The target is a Streptomyces protein containing a glycosyl hydrolase family 98 putative carbohydrate-binding module domain.

Target sequence, possibly a single domain of the protein: MLVEAGLERVSDGLHTEPELTRGRSYKLAVACAGKGKITLSIALKDPIRRTMECDGVPLRQRLTASAAKVRIDTEGMPGSTGMVAWRLDKADK

Starting nanobody, numbered sequentially along the chain: EVQLVESGGGLVQAGESLRLSCAASGSLSDALLLGWYRQPPGKQREGVAAILLNIYPSYAESVKGRFAISKANAKNTVYLQMNSLRPEDTAVYYCKVDWDFDDYWGQGTQVTVSS

Co-folded model of the target and the binder:
């Protein structure tokens, strides 16, 4: 079930703080299309950081909410261009 | 799970056009990414065109202005219109859908462009 989705310029980045249920699992899928790389940061009790190419190959990250609100951010590396898209869904199990 | 079937490939001469179709067995409305990829002879598979969140089309530089990706929601079908074809466009073309946290690929369709 969809929590949220969006599309942003790589230069602006994804910046969101969805309201989640503490202890529940979620699925985050991110795609970046253009040039360069982005970094993905998820502000959990055990923070997640990942780097991905802007080549249209999705990044998939499962997460368990450690709090009612969780920061999710992307930042384009210098010289990166394009669009970043994401979907955050509740995990079934 | 989504099954994908490509069609529309063939042998054409340089400068001609082809339209590839990718029929999906299920809804494409929840896809993160719908895309076309190709594998030229003896080379790695490369991205050609994609639609992000059913909204934003993106193209490889080598095909920009010549190829157009689109979809027909009512038919659960993604298209690739290929104009001004060149011999270097010769490849097996694959449809891909990123849906429900997984990738689904078609079996591919051969496009051969003779000079």
């Amino acid at each position: 079930m969809l929590v949220e989705a969006g599309l942003e310029r790589v230069s602006d980045g994804l910046h969101t703080e969805p309201e989640l249920t503490r202890g529940r699992s979620y699925k985050l899928a991110v795609a970046c299309a253009g040039k360069g790389k982005i970094t993905l940061s998820i502000a959990l009790k055990d923070p997640i950081r990942r780097t991905m190419e802007c080549d249209g190959v999705p990044l998939r990250q499962r997460l368990t909410a450690s709090a009612a609100k969780v920061r999710i951010d992307t930042e384009g590396m210098p010289g990166s261009t394009g669009m970043v898209a994401w979907r955050l869904d509740k995990a079934d199990k | 799970e989504v099954q994908l079937v490509e069609s529309g490939g063939g042998l054409v001469q340089a400068g001609e056009s082809l339209r590839l179709s990718c029929a999906a067995s299920g809804s494409l409305s929840d896809a993160l990414l719908l895309g076309w990829y190709r594998q030229p002879p003896g080379k790695q598979r490369e991205g050609v065109a994609a639609i992000l969140l059913n909204i934003y089309p993106s193209y490889a530089e080598s095909v920009k202005g010549r190829f157009a990706i689109s979809k027909a929601n009512a038919k659960n079908t993604v298209y690739l219109q290929m104009n001004s074809l060149r011999p270097e466009d010769t490849a097996v073309y694959y449809c891909k859908v990123d849906w429900d946290f997984d990738d689904y690929w078609g079996q591919g369709t051969q496009v051969t462009v003779s000079s």

All structures and binding outcomes here are predictions made by computer, and none has been measured.

The first mutant combines I55R and S58N in CDR2 with D100T in CDR3. Binder I55 rests on target L7, S58 grazes target A33, and D100 forms a salt bridge with target K27. In the prediction, the changes seem to help, and this mutant becomes the current lead. R55 keeps the L7 contact, and N58 settles against A33. T100 gives up the salt bridge but lies against target K27, L28, A29, R87 and D89, hydrogen bonding to the last two and making a backbone hydrogen bond with target R60. Binder D30 and L32 also reach R87. The new polar network is a plausible source of the gain, although this mutant alone cannot apportion credit.

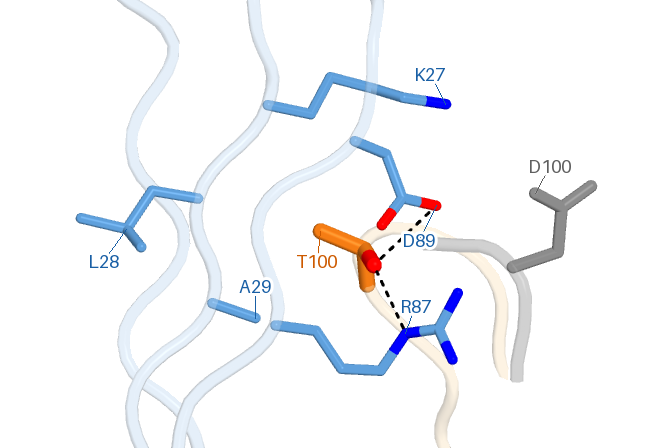
D100T, with the old binder laid onto the new pose, the old side chain in gray, the new one in orange, and target K27, L28, A29, R87 and D89 in blue. The close-ups each come from a single predicted structure, whose polar contacts are dashed; some don't hold up in repeat predictions, and the text doesn't count them.

The next mutant carries L53M, R55L and F101Y. Binder L53 touches target G6, L7 and A85, R55 touches L7, and F101 lies against target K27, R60, Q61 and R62. Predicted affinity falls sharply relative to the current lead. M53 loses G6, while L55 retains L7. Y101 keeps K27 but turns toward target D89 and A91, hydrogen bonding to the backbone of K90 and A91. Those bonds evidently do not rescue the combination, and the harmful mutation cannot be singled out.

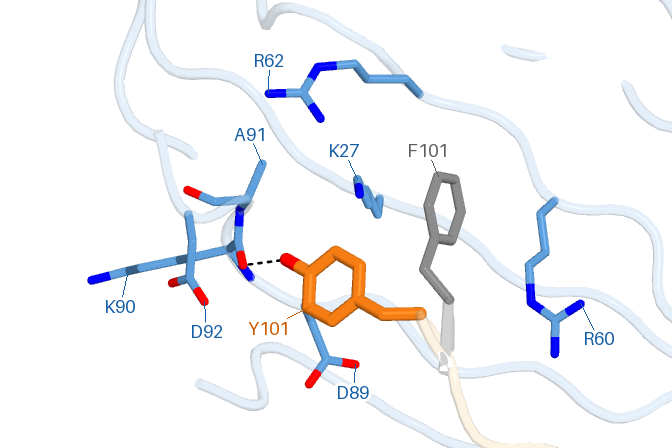
F101Y beside target K27, R60, R62, D89, K90, A91 and D92.

L32V shortens a CDR1 side chain that nestles among target A29, A31, P58, A85, W86 and R87. Against the current lead, the computed advantage lies heavily with the lead. V32 retains only R87, the pose shifts, and the contacts from binder D30 to R87 and binder L52 to target M83 disappear. The small alanines of these strands probably leave a hollow that leucine fills and valine cannot reach into.

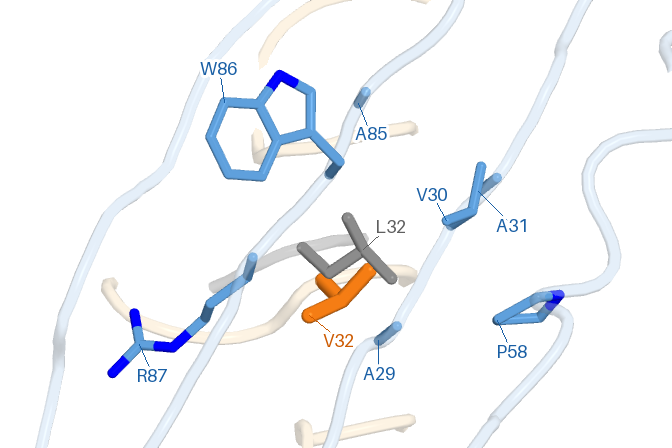
L32V with target A29, V30, A31, P58, A85, W86 and R87.

D30P, R55Y and F101Y are introduced together. Binder D30 makes a backbone hydrogen bond with target R87, R55 leans on target L7, and F101 contacts target K27 and the stretch from R60 to R62. This binder is predicted to be a much weaker hit than the current lead. P30 preserves the backbone bond, Y55 stays on L7, and Y101 again turns toward target D89, bonding to the K90 backbone. Two poor mutants now share F101Y, but both also replace R55, so the cause remains open.

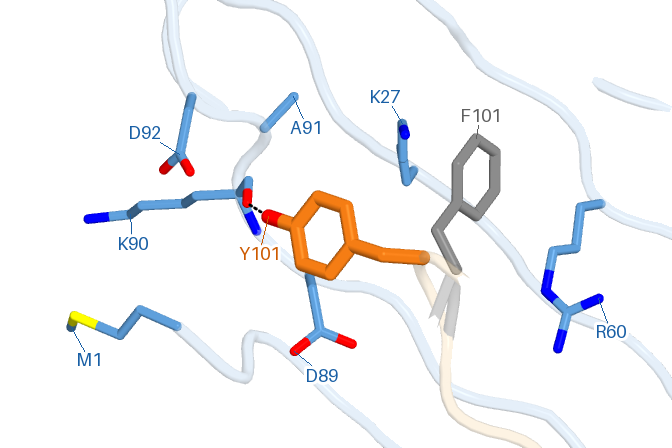
F101Y among target K27, R60, D89, K90, A91 and D92.

Another mutant joins L33Y to R55I and Y56N. Binder L33 touches target A31 and P58, while R55 and Y56 share target L7, with Y56 also covering M83. The expected effect is that binding gets far weaker. No reliable pose emerges. Isoleucine occupied position 55 in the starting design, so suspicion falls more naturally on crowding by Y33 or the loss of the ring at 56, though neither is isolated here.

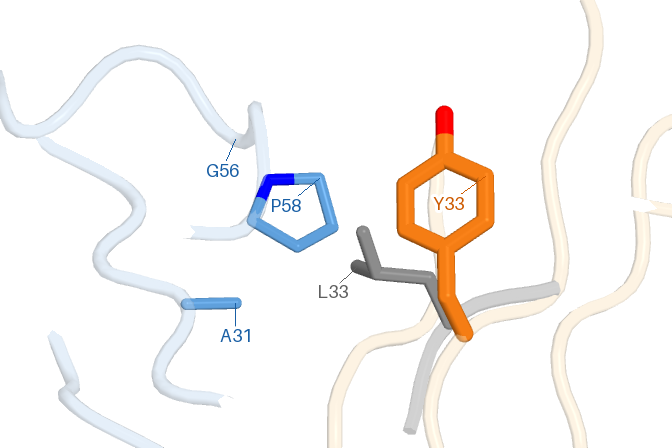
L33Y, with the mutant laid onto the earlier pose, near target A31, G56 and P58.

L52F, R55F and F101L redistribute the binder's aromatic rings. L52 sits on a nonpolar patch formed by target L7, A33, M83 and A85, R55 adjoins L7, and F101 meets target K27, R60, Q61 and R62. The consequence in the model is that binding worsens greatly. The complex cannot be placed with confidence. All the replacements are hydrophobic, which suggests that oiliness is no substitute for the appropriate shape.

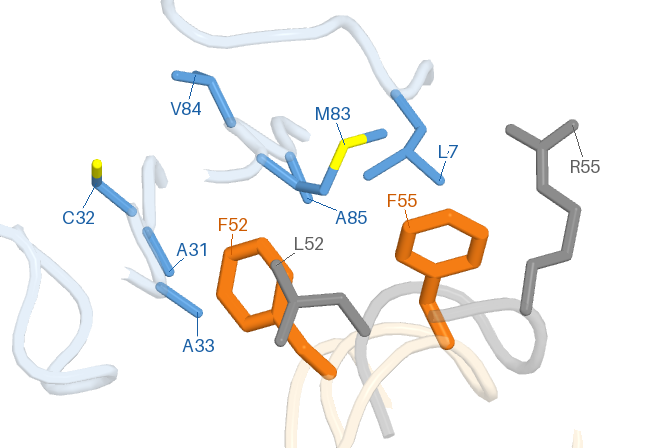
L52F and R55F with target L7, A31, A33, M83 and A85.

D98L replaces a CDR3 aspartate that touches target P58 and forms a salt bridge with target R60. The change seems to hurt predicted binding. L98 keeps P58 but cannot pair with the arginine, and binder K96 now lies close to that like charge. Binder L32 also loses target A31, P58 and R87. The aspartate probably both holds R60 and offsets the positive charge around it.

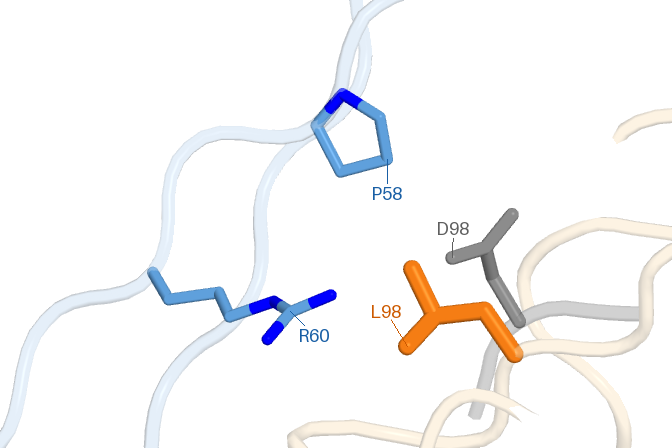
D98L next to target P58 and R60.

T100D restores the starting residue while leaving R55 and N58 in place. Binder T100 lies against target K27, L28 and A29 and has hydrogen bonds with target R60, R87 and D89. For this mutant, computed affinity falls below that of the current lead. D100 recovers the K27 salt bridge but forfeits the rest. This reversal shows that threonine matters in its own right, perhaps because a neutral hydroxyl can serve both basic R87 and acidic D89, whereas a carboxylate would repel the latter.

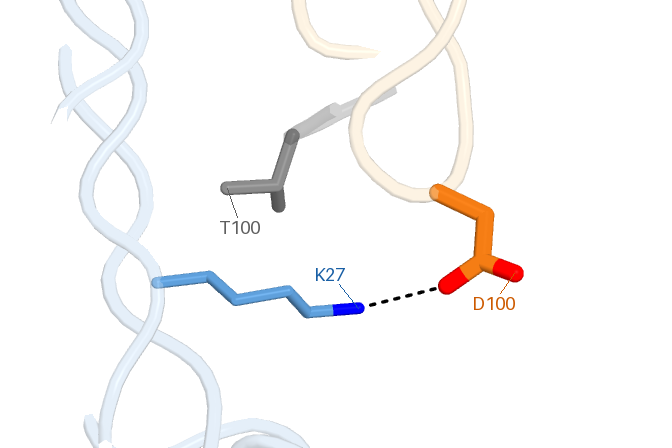
T100D near target K27, with the old binder laid onto the new pose.

L53I moves the branch point of a CDR2 side chain resting on target G6, L7 and A85. In predicted binding, mutant and current lead roughly tie, and L53 is retained. I53 keeps L7 and A85 and exchanges G6 for target R87. This site appears to accept either shape of a medium-sized aliphatic residue.

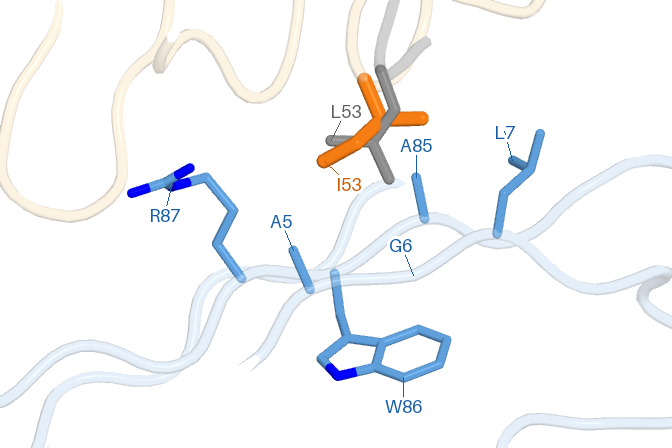
L53I with target A5, G6, L7, A85, W86 and R87.

T100S removes a methyl group from the binder threonine that bonds to target R60, R87 and D89 and touches K27, L28 and A29. The resulting binder is a far weaker predicted hit than the current lead. S100 keeps the R60 and D89 bonds and still touches R87, but loses its hydrogen bond there, along with the packing on K27, L28 and A29. The methyl probably both fills space and orients the hydroxyl.

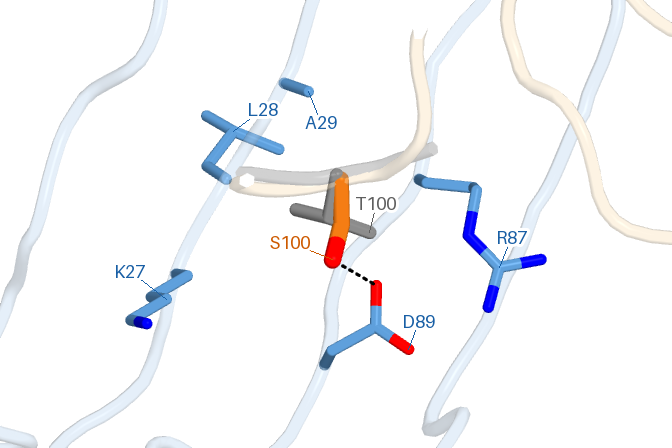
T100S beside target K27, L28, A29, R87 and D89.

D30L, L32A and R55N come as a set. Binder D30 has its backbone bond with target R87, L32 fills the hollow around target A29, A31 and A85, and R55 touches target L7. The likely effect, as modelled, is much weaker binding. No dependable pose is found. Given the result with valine, trimming L32 still further could be explanation enough, although the other mutations may contribute.

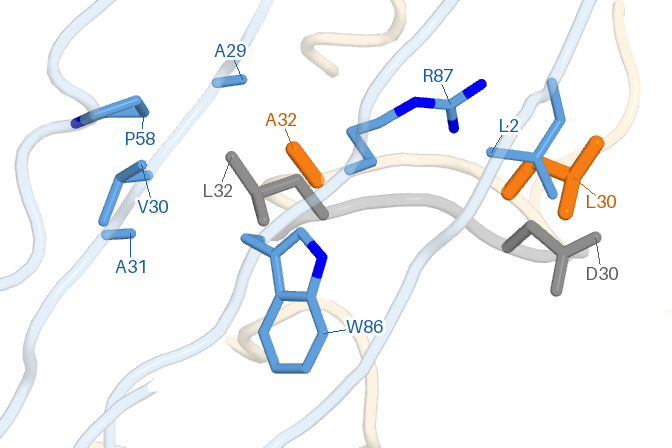
L32A and D30L with target A29, A31, P58, W86 and R87.

L32P alters only the binder leucine that spans target A29, A31, P58, A85, W86 and R87. Here the prediction is that binding worsens severely. The mutant has no convincing placement on the target. Proline, like valine and alanine, lacks leucine's reach, and its ring may also distort the CDR1 backbone.

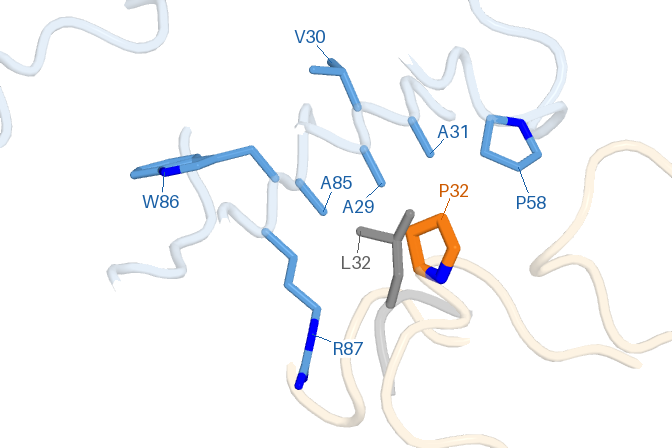
L32P among target A29, A31, P58, A85, W86 and R87.

Y56G removes the CDR2 side chain that covers target L7 and M83. The change seems to hurt badly in the calculation. Again the pose is unresolved. Glycine would leave these nonpolar residues uncovered and loosen the loop, and the earlier result with the mutant containing Y56N is consistent with a need for the ring.

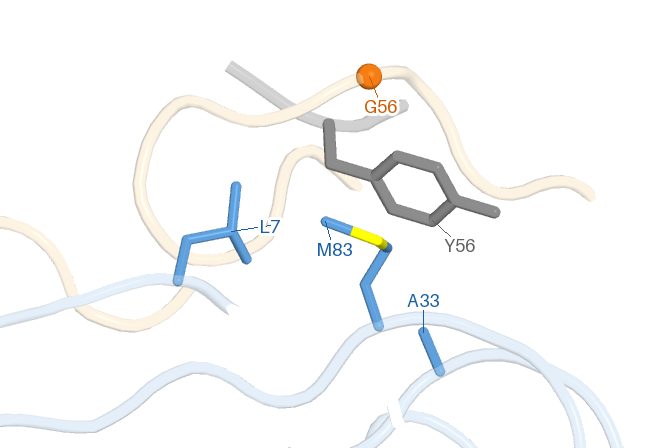
Y56G, with the mutant laid onto the earlier pose, near target L7, A33 and M83.

W99T replaces a CDR3 tryptophan that only brushes target A29, R60 and R87. Predicted affinity rises, and this mutant becomes the current lead. T99 makes a backbone hydrogen bond with R60. The bulky indole apparently contributed little, and a smaller residue may let the main chain approach the target's strand. In this lead, binder F101 lies against target K27, D89 and A91, so that placement alone is unlikely to explain the F101Y results.

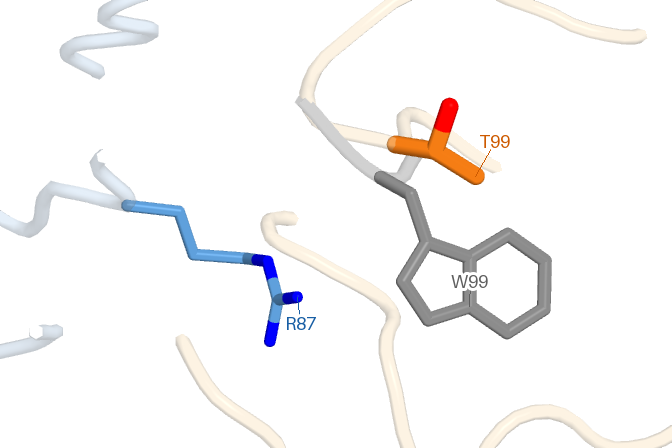
W99T near target R87.

L53W enlarges a binder residue that now touches target A5, G6 and R87. The computed comparison strongly favors the current lead. W53 contacts A5, G6, L7 and A85 but leaves R87, and neighboring binder L52 trades target A33 for A31. These contacts do not readily explain so large a loss, though the indole may push CDR2 out of its best fit.

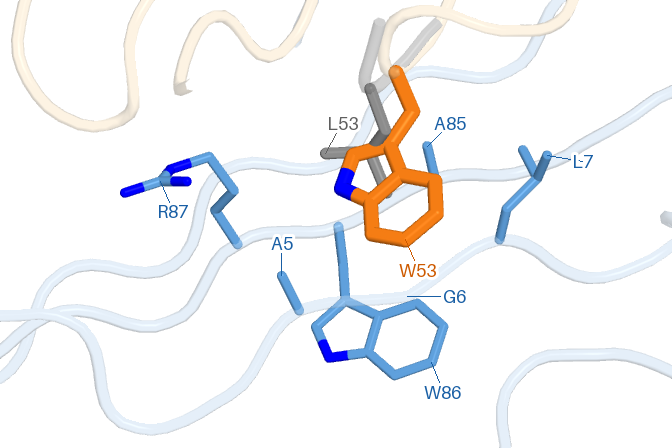
L53W with target A5, G6, L7, A85, W86 and R87.

T100I exchanges a hydroxyl for an ethyl group where the binder touches target K27 and A29 and bonds to R60, R87 and D89. This binder is expected to be a much weaker hit than the current lead. It yields no trustworthy pose. Isoleucine keeps the branching but has no side-chain hydrogen bond to offer. Taken with serine and aspartate, it suggests that the site needs both the hydroxyl and the methyl of threonine.

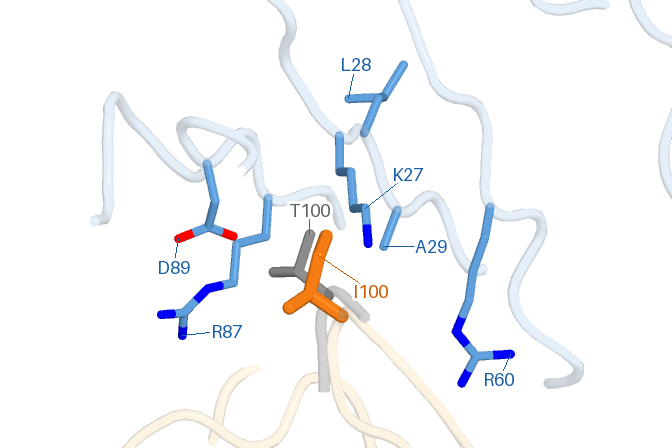
T100I beside target K27, A29, R60, R87 and D89.

Y56N, F101M and D102G are combined. Binder Y56 covers target L7 and M83, F101 rests on target K27, D89 and A91, and D102 makes a backbone hydrogen bond with target R60. The predicted effect is that binding gets far weaker. The pose is too uncertain for contacts to be assigned. Losing Y56 may suffice, as it did with glycine, so little can be concluded about the CDR3 mutations.

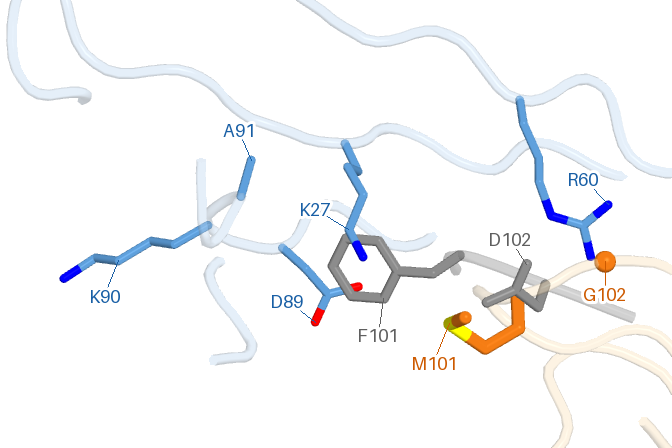
F101M and D102G with target K27, R60, D89, K90 and A91.

L33V shortens the CDR1 residue that lies against target A31, G56 and P58. Modelled binding improves, and the mutant becomes the current lead. V33 only skims the same residues, so added contact does not account for the gain. A compact side chain may relieve crowding, which would also fit the poor showing of the mutant containing L33Y. The same substitution thus has opposite predicted effects at adjacent binder positions 32 and 33.

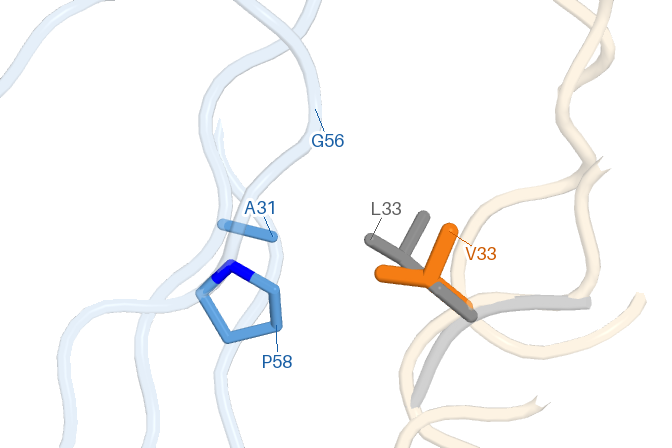
L33V near target A31, G56 and P58.

D102H changes a CDR3 residue whose link to target R60 is a backbone hydrogen bond. The change seems to do little to predicted binding, and D102 is retained. H102 makes the same bond, as might be expected of an interaction that uses the main chain rather than the acidic group.

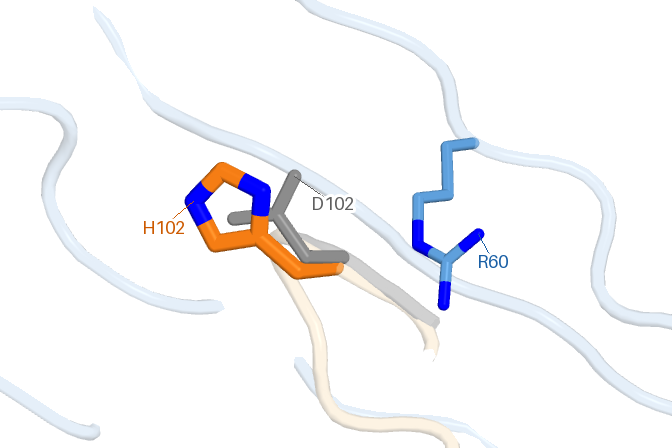
D102H next to target R60.

The best design overall carries L33V, I55R, S58N, W99T and D100T. It has a confidently modelled interface and is predicted to bind far better than the starting nanobody.

Final sequence: EVQLVESGGGLVQAGESLRLSCAASGSLSDALVLGWYRQPPGKQREGVAAILLNRYPNYAESVKGRFAISKANAKNTVYLQMNSLRPEDTAVYYCKVDTTFDDYWGQGTQVTVSS

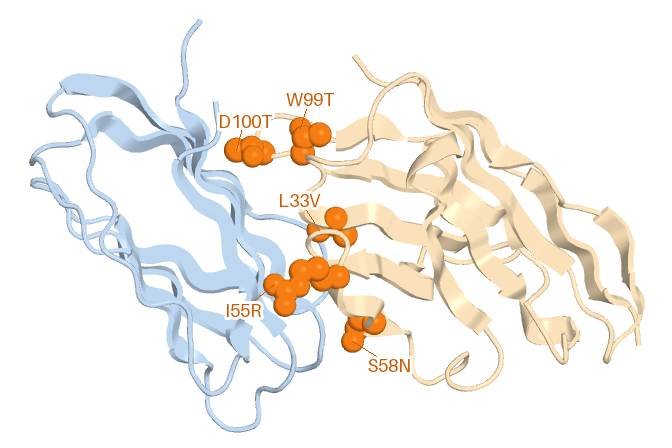
The final complex, with the target in pale blue, the binder in pale orange and the side chains that differ from the start as orange spheres.

Against this target, the predictions favor well-fitted hydrophobic residues on the exposed strands, with polar anchors alongside. Binder position 32 needs the reach of leucine into the hollow around target A29, A31 and A85, while position 33 does better with compact valine. In CDR2, L52 and the ring of Y56 cover target L7 and M83, and position 53 accepts leucine or isoleucine. R55, N58 and F101 belong to the best design, but their individual contributions are untested.

On the polar side, the predictions favor threonine at binder position 100, bonded to target R87 and D89, with binder D30 also pairing with R87. Target R60 is best met by an acid at 98 and backbone hydrogen bonds from 99, 100 and 102, with threonine preferred to tryptophan at 99 and histidine tolerated at 102. They disfavor shortening L32, stripping the ring from Y56, placing tryptophan at 53, replacing D98 with leucine, and giving up either the methyl or the hydroxyl of T100.